Client: The target is a Tyr recombinase domain-containing protein from Bradyrhizobium.

Target sequence: MISAMSSMFKQGVKRRKMLSNPCLGMDKVHEANPDSNREWLMPEWRFVRENAPLEVLIPMMLARYAGLRGQTIVDINRKQFEDHPEGPTGKAVRYAPRKNKKKIKSVLLPVLPELQQFLADLKVQRADGRIAVRDDGSLWVSEKEMQTKVSHWLRDQERAGHIGAGTTLHGLRVSYAAWWRRNGASKSEVADLIGDSSEAMGGHYTRHVEAELNVIRAFERIKDKP

Starting minibinder: MKEELKKQIREIIRGAKSDEEADEFLAKYFQEVINSLDTKEEFKELRDAVVEVREEVLNNPGQPFKKAASAALVNGAFAANLIIEQLEEEEKQ

Modelled complex:
């Protein structure tokens, strides 16, 4: 009963066990390849959302709520955001996914309310429409500079015990993909939503969710039995 | 209580035979200790013990399983901090 176990995890006493299990059950041993990044836990995201300086928070919001990656994050412009009244949220962002097969296709993704509100609340908005900026309002020199700043800040929070081991900017794309998968998007739909080449493969990003969903479905099949 | 927790944590790391065992044993230890504690003050003792042992691990050039132990200790401190925050929030109500 994964669905029922989710409810039991919210019954108070089992929150401590759940916090222990998600945080302490992470596979640390096979992190020899740091590109194999985990989905963030909600308390980690809450802490970061509330405490990150804007220069590192903006990239993380774009990864978490739009699935964008470093190159696209640095380049994203407000002009790519369109009214989309037919869409589920009324707003959409258009971007061209990474070019690796000589076909350039733009995709149109719904802008989730959390990202809509965040972008509307930004107090400093550049005249050229660029969103990803340093704290002084200037553009990042490179994707590497931006990712280094985000990584350093996250490692500082990890050292201070505010977030668990293994939180990364790439892991926020995993969180985005996992959220869509849990909410009914197929593996192929997730691949389209993250806008990556086929090598970004929706199954890779959601493999941990697939096992979870299989258990949930098994419990749903038996929950009406005596 | 802090000094006893630090001793227990050090013994677990010392008794492991691989990175996998260090991570697994520490995760199990933290799950058991968290389940046995009740008060905010106790969880603060656990967090402080974990943070202090992690600093020892990072500063010891000959530390076995340094990366695995350090990550597991980060997770233990994080878990303790979440519970402390939860208990503080309950006190405000």
């Amino acid at each position: 009963m994964i669905s029922a176990m989710s409810s039991m995890f919210k019954q108070g006493v089992k929150r401590r066990k759940m916090l222990s299990n998600p945080c302490l059950g992470m596979d640390k041993v096979h992190e020899a390849n740091p590109d194999s990044n985990r989905e963030w836990l909600m308390p980690e995201w809450r802490f970061v959302r509330e405490n990150a300086p804007l220069e590192v928070l903006i990239p993380m919001m774009l990864a978490r709520y739009a699935g964008l990656r470093g190159q696209t994050i640095v380049d994203i412009n407000r002009k790519q955001f369109e009214d989309h009244p037919e869409g589920p949220t009324g707003k959409a962002v258009r971007y061209a996914p990474r070019k690796n097969k000589k076909k350039i296709k733009s995709v149109l993704l719904p802008v989730l309310p959390e990202l809509q509100q965040f972008l509307a609340d930004l107090k400093v908005q550049r005249a050229d429409g660029r969103i990803a900026v340093r704290d002084d309002g200037s553009l990042w020199v490179s994707e590497k500079e931006m990712q280094t700043k985000v990584s350093h800040w996250l490692r500082d929070q990890e050292r201070a015990g505010h977030i668990g081991a293994g939180t990364t900017l790439h892991g926020l794309r995993v969180s985005y993909a996992a959220w869509w998968r849990r909410n009914g998007a197929s593996k192929s739909e997730v691949a389209d939503l993250i806008g990556d080449s086929s090598e970004a493969m929706g199954g890779h990003y959601t493999r941990h969710v697939e096992a979870e969903l299989n258990v949930i479905r098994a419990f749903e099949r038996i929950k009406d039995k005596p | 209580m802090k000094e006893e927790l630090k001793k227990q944590i050090r013994e677990i790391i010392r008794g492991a035979k691989s990175d996998e065992e260090a991570d697994e044993f520490l995760a199990k230890y933290f799950q058991e200790v968290i389940n046995s504690l009740d008060t905010k003050e106790e969880f603060k003792e656990l967090r402080d013990a974990v943070v202090e042992v992690r600093e020892e691990v990072l500063n010891n050039p000959g530390q076995p399983f340094k990366k695995a132990a350090s990550a597991a200790l980060v997770n233990g401190a994080f878990a303790a901090n979440l519970i402390i925050e939860q208990l503080e929030e309950e006190e405000k109500q």

Consultant: Every structure and binding effect here comes from computation rather than measurement.

Client: The first step is K67I, in the binder's fourth helix. What does Lys67 touch, and how does the edit fare?

Consultant: The starting design has no reliable pose, so no contacts can be assigned. The edit ranks lower, and the pose stays uncertain.

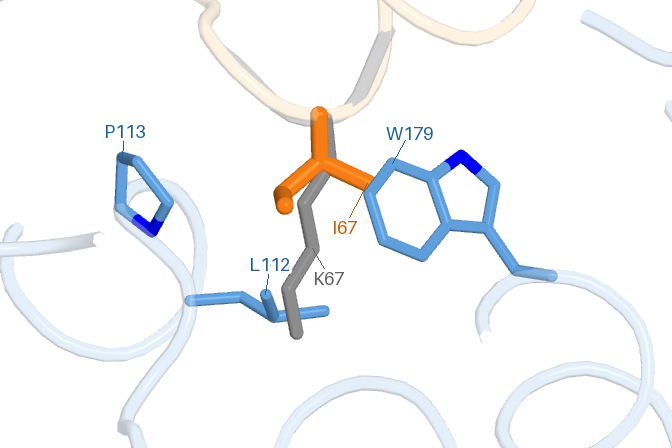
K67I near target Leu112, Pro113 and Trp179, old binder overlaid on the new pose, with the old side chain gray, the new orange and target residues blue. Dashes in these pictures mark polar contacts in a single prediction; the text counts only contacts that most of the models share.

Client: What about G76W, at another fourth-helix position without known contacts?

Consultant: It is predicted to be deleterious. The large ring brings no dependable docking.

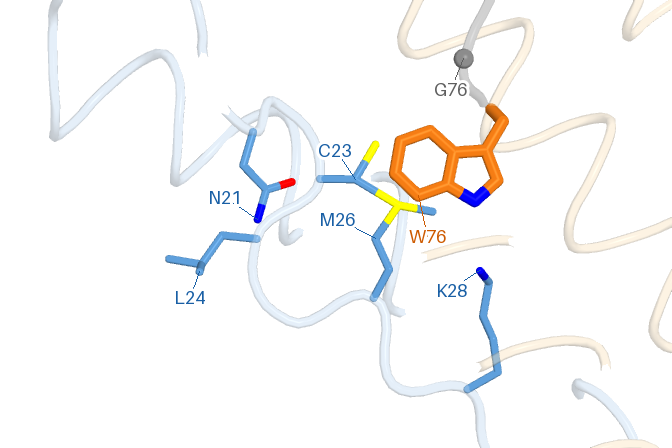
G76W with target Asn21, Cys23, Leu24, Met26 and Lys28.

Client: E55I removes a charge from the third helix, where Glu55 has no assigned partner.

Consultant: That is inferior by the score. With the placement still unresolved, contacts offer no explanation.

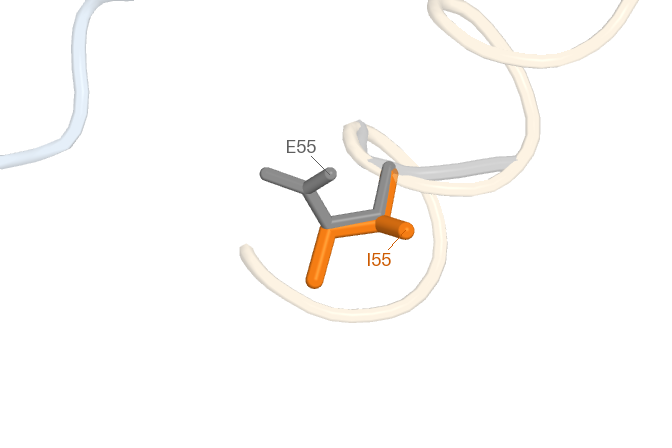
E55I, old binder overlaid on the new pose, with no target residue close enough to draw.

Client: And Q86R, adding a charge to the fourth helix? Gln86's contacts are also unknown.

Consultant: It is expected to be a weaker binder, again without a trustworthy pose. The starting design remains the parent.

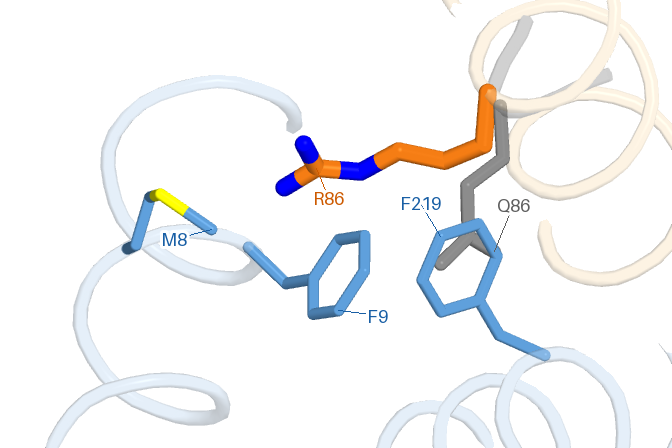
Q86R near target Met8, Phe9 and Phe219, old binder overlaid on the new pose.

Client: V74S replaces Val74, in the same helix and likewise without a known partner.

Consultant: The modelled interaction gets far stronger, and this becomes the parent. A defined pose appears, with Ser74 resting against target Glu158 and hydrogen bonding to it. A small hydroxyl probably suits that carboxylate better than valine's nonpolar branches.

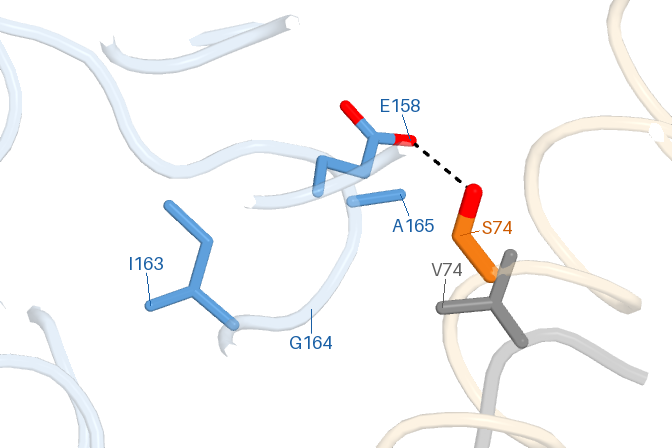
V74S with target Glu158, Ile163, Gly164 and Ala165.

Client: Further along that helix, Asn81 hydrogen bonds to the backbone of target Gly161. What does N81L do?

Consultant: It ranks far lower, and the pose becomes unreliable. Leucine is similar in size but its side chain cannot hydrogen bond, suggesting that this target loop needs a polar partner.

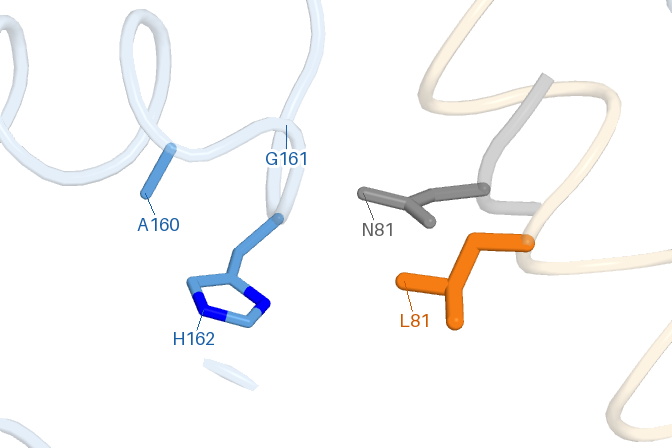
N81L with target Ala160, Gly161 and His162.

Client: Phe78, also in the fourth helix, lies against target Glu44, His162, Ile163 and Gly164. How about F78G?

Consultant: It is predicted to be strongly deleterious, with no credible pose. Glycine presumably leaves a gap where the ring sat, and may also loosen the helix.

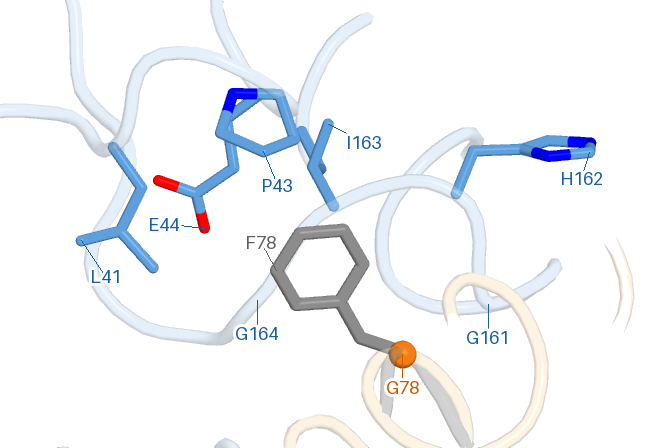
F78G overlaid on the parent's pose, with target Leu41, Pro43, Glu44 and Gly161 to Gly164.

Client: S74Y changes the serine that hydrogen bonds to target Glu158.

Consultant: The variant is far inferior by the score, and its docking is uncertain. Tyrosine keeps a hydroxyl, but on a long ring that probably does not fit.

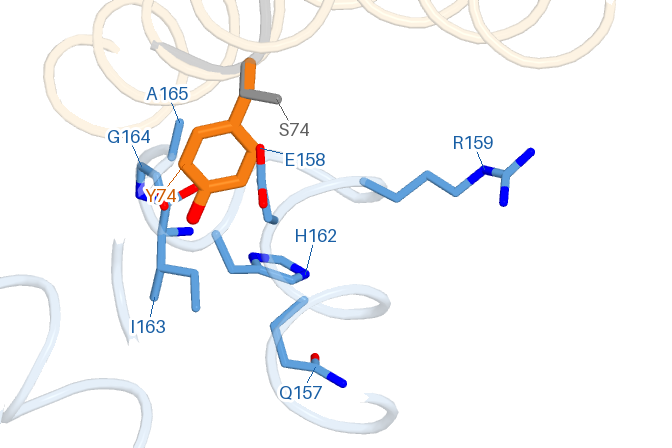
S74Y overlaid on the parent's pose, with target residues including Glu158, Ile163 and Gly164.

Client: And S74H, offering target Glu158 a different hydrogen-bonding partner?

Consultant: The modelled interaction gets much weaker, again without a settled pose. Valine, tyrosine and histidine together suggest that this position must be both small and polar.

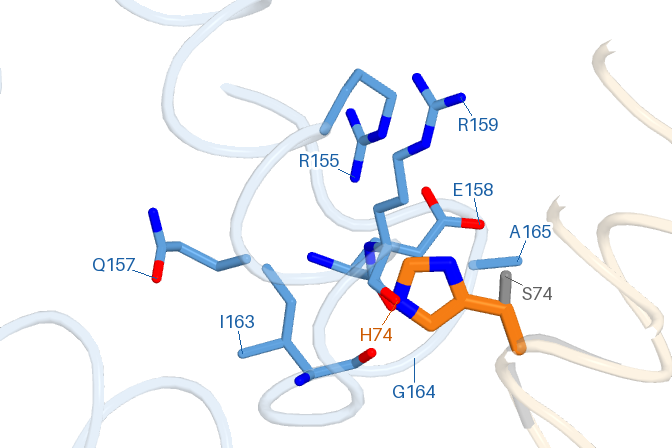
S74H overlaid on the parent's pose, with target residues including Arg155, Glu158 and Ile163.

Client: In the second helix, Ile34 makes a backbone hydrogen bond with target Lys17. What happens with I34L?

Consultant: It is predicted to be neutral, so the parent stays. Leu34 only grazes target Met8 and Arg15, and the earlier bond seems dispensable.

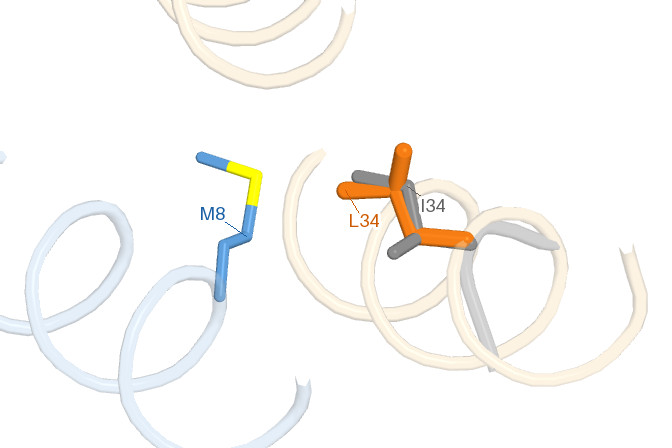
I34L beside target Met8, old binder overlaid on the new pose.

Client: Third-helix Arg54 contacts target Glu158 and Arg159, forming a salt bridge with the first but sitting near the second's like charge. What of R54W?

Consultant: It ranks lower. Trp54 still touches both residues, but without the salt bridge. A bulky, mostly nonpolar ring may be a poor match for this charged patch.

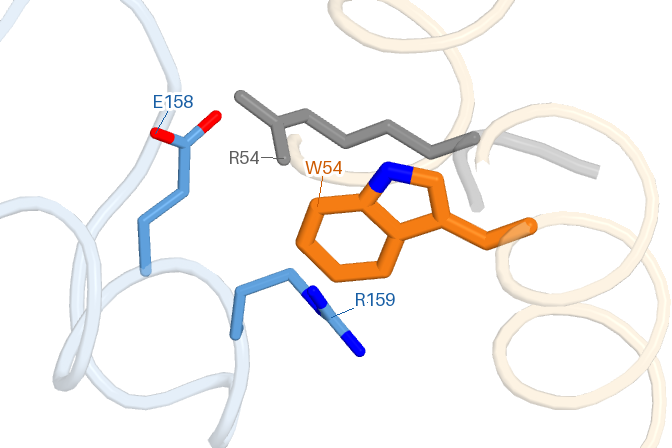
R54W with target Glu158 and Arg159.

Client: I34Y puts a ring on the residue whose backbone bond goes to target Lys17.

Consultant: It ranks about level and is not kept. Tyr34 leans on target Met8 and makes a backbone hydrogen bond with target Arg15, while binder Arg54 loses its packing against target Arg159. Position 34 appears tolerant.

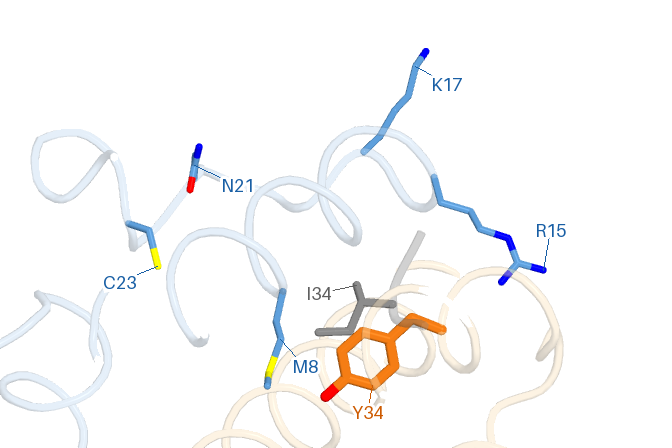
I34Y with target Met8, Arg15, Lys17, Asn21 and Cys23.

Client: F78L keeps a hydrophobic side chain where the ring meets target Glu44 and His162 to Gly164.

Consultant: This is expected to be a much weaker binder. Leu78 retains target Glu44 and Ile163 but loses His162 and Gly164. As with glycine, the ring's broad, flat surface is probably what is missing.

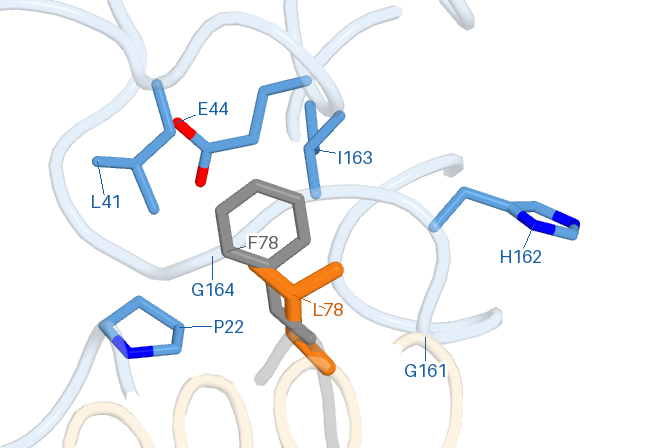
F78L with target residues including Glu44, His162, Ile163 and Gly164.

Client: Fourth-helix Leu87 has no persistent contact with the target. Does L87P matter?

Consultant: It is predicted to be highly deleterious, leaving the pose in doubt. Proline likely distorts the helix that carries Ser74, Phe78 and Asn81.

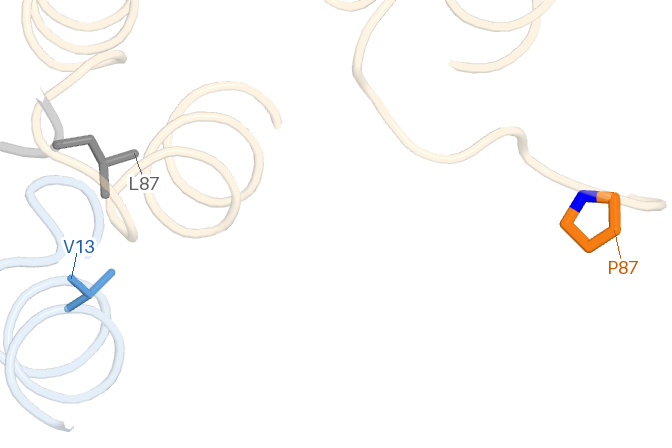
L87P overlaid on the parent's pose, with target Val13.

Client: Its neighbor Gln86 just brushes target Arg16 and Ser20. How does Q86E do?

Consultant: It is comparable by the score and is not adopted. The pose shifts, and Glu86 finds no lasting partner, so a nearby arginine does not guarantee a salt bridge.

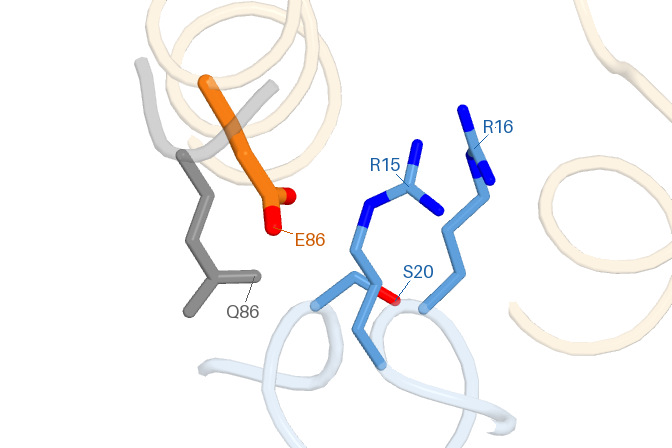
Q86E with target Arg15, Arg16 and Ser20.

Client: F25Y+E85Q changes the second and fourth helices together. Neither old residue touches the target consistently.

Consultant: The pair is predicted to be beneficial and becomes the parent. Neither Tyr25 nor Gln85 makes a stable target contact, so contacts do not explain the gain, and neither edit can be credited alone.

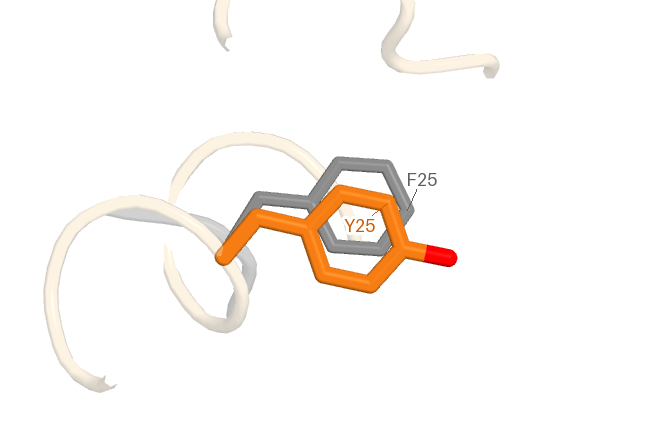
F25Y, with no target residue close enough to draw.

Client: In this parent, Arg54 rests on target Arg159 and hydrogen bonds to the backbone of target Glu158 and Arg159. What about R54N?

Consultant: It is superior by the score and is carried forward. Asn54 hardly reaches target Arg159, which binder Leu58 now packs against. Meanwhile, binder Leu37 loses a backbone hydrogen bond with target Lys17, binder Glu55 its salt bridge with target Arg159, and binder Gln86 its contact with target Leu19. A small neutral residue may relieve repulsion from Arg159 without tryptophan's bulk, though so many shifts make the cause uncertain.

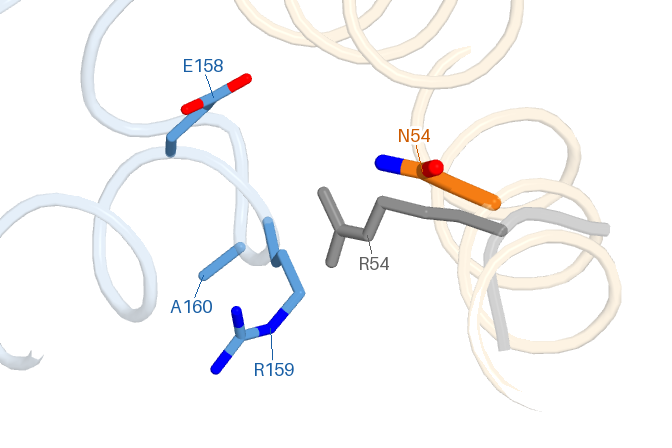
R54N with target Glu158, Arg159 and Ala160.

Client: Ala71, in the fourth helix, sits against target Met1. How does A71K fare?

Consultant: The modelled interaction is essentially unchanged, so the parent stands. Lys71 keeps target Met1 and adds Ala165, but gains no salt bridge. Extra contact alone apparently counts for little here.

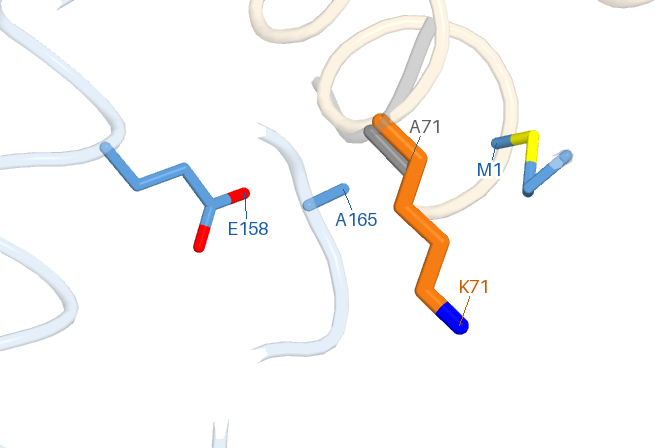
A71K with target Met1, Glu158 and Ala165.

Client: Which design is best overall?

Consultant: The one carrying F25Y+R54N+V74S+E85Q, which ranks far higher than the start and has a confidently predicted interface.

Its sequence is: MKEELKKQIREIIRGAKSDEEADEYLAKYFQEVINSLDTKEEFKELRDAVVEVNEEVLNNPGQPFKKAASAALSNGAFAANLIIQQLEEEEKQ

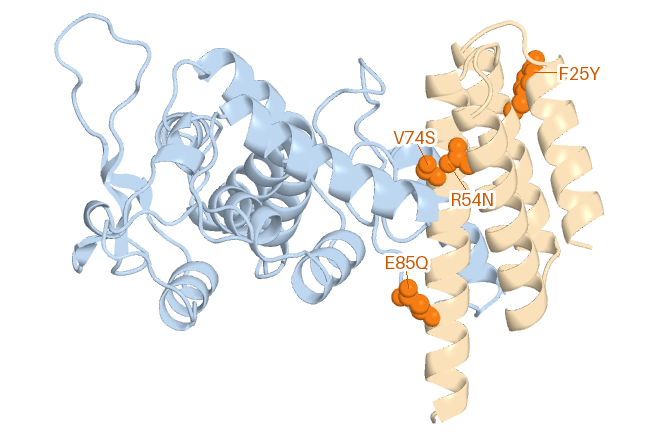
The final complex, target pale blue and binder pale orange, with side chains that differ from the start as orange spheres.

Client: So what does this target want from a binder?

Consultant: The predictions favor an intact fourth helix presenting three side chains. Small, polar Ser74 hydrogen bonds to target Glu158. Aromatic Phe78 covers target Met5, Phe9, Glu44 and His162 to Gly164. Polar Asn81 hydrogen bonds to the backbone of target Gly161.

Around them, binder Phe30, Ile34, Ala79, Leu82 and Ile83 form a hydrophobic surface against target Met8, Phe9 and Met18, and binder Asp38 forms salt bridges with target Arg15 and Lys17. Of these supporting positions only 34 is varied, and it accepts leucine or tyrosine. At binder position 54, near target Arg159, a compact neutral side chain is favored.

The predictions argue against valine or rings at binder position 74, smaller side chains at 78, a nonpolar replacement at 81, tryptophan at 54, and proline in the binding helix, even where it replaces a residue with no lasting target contact.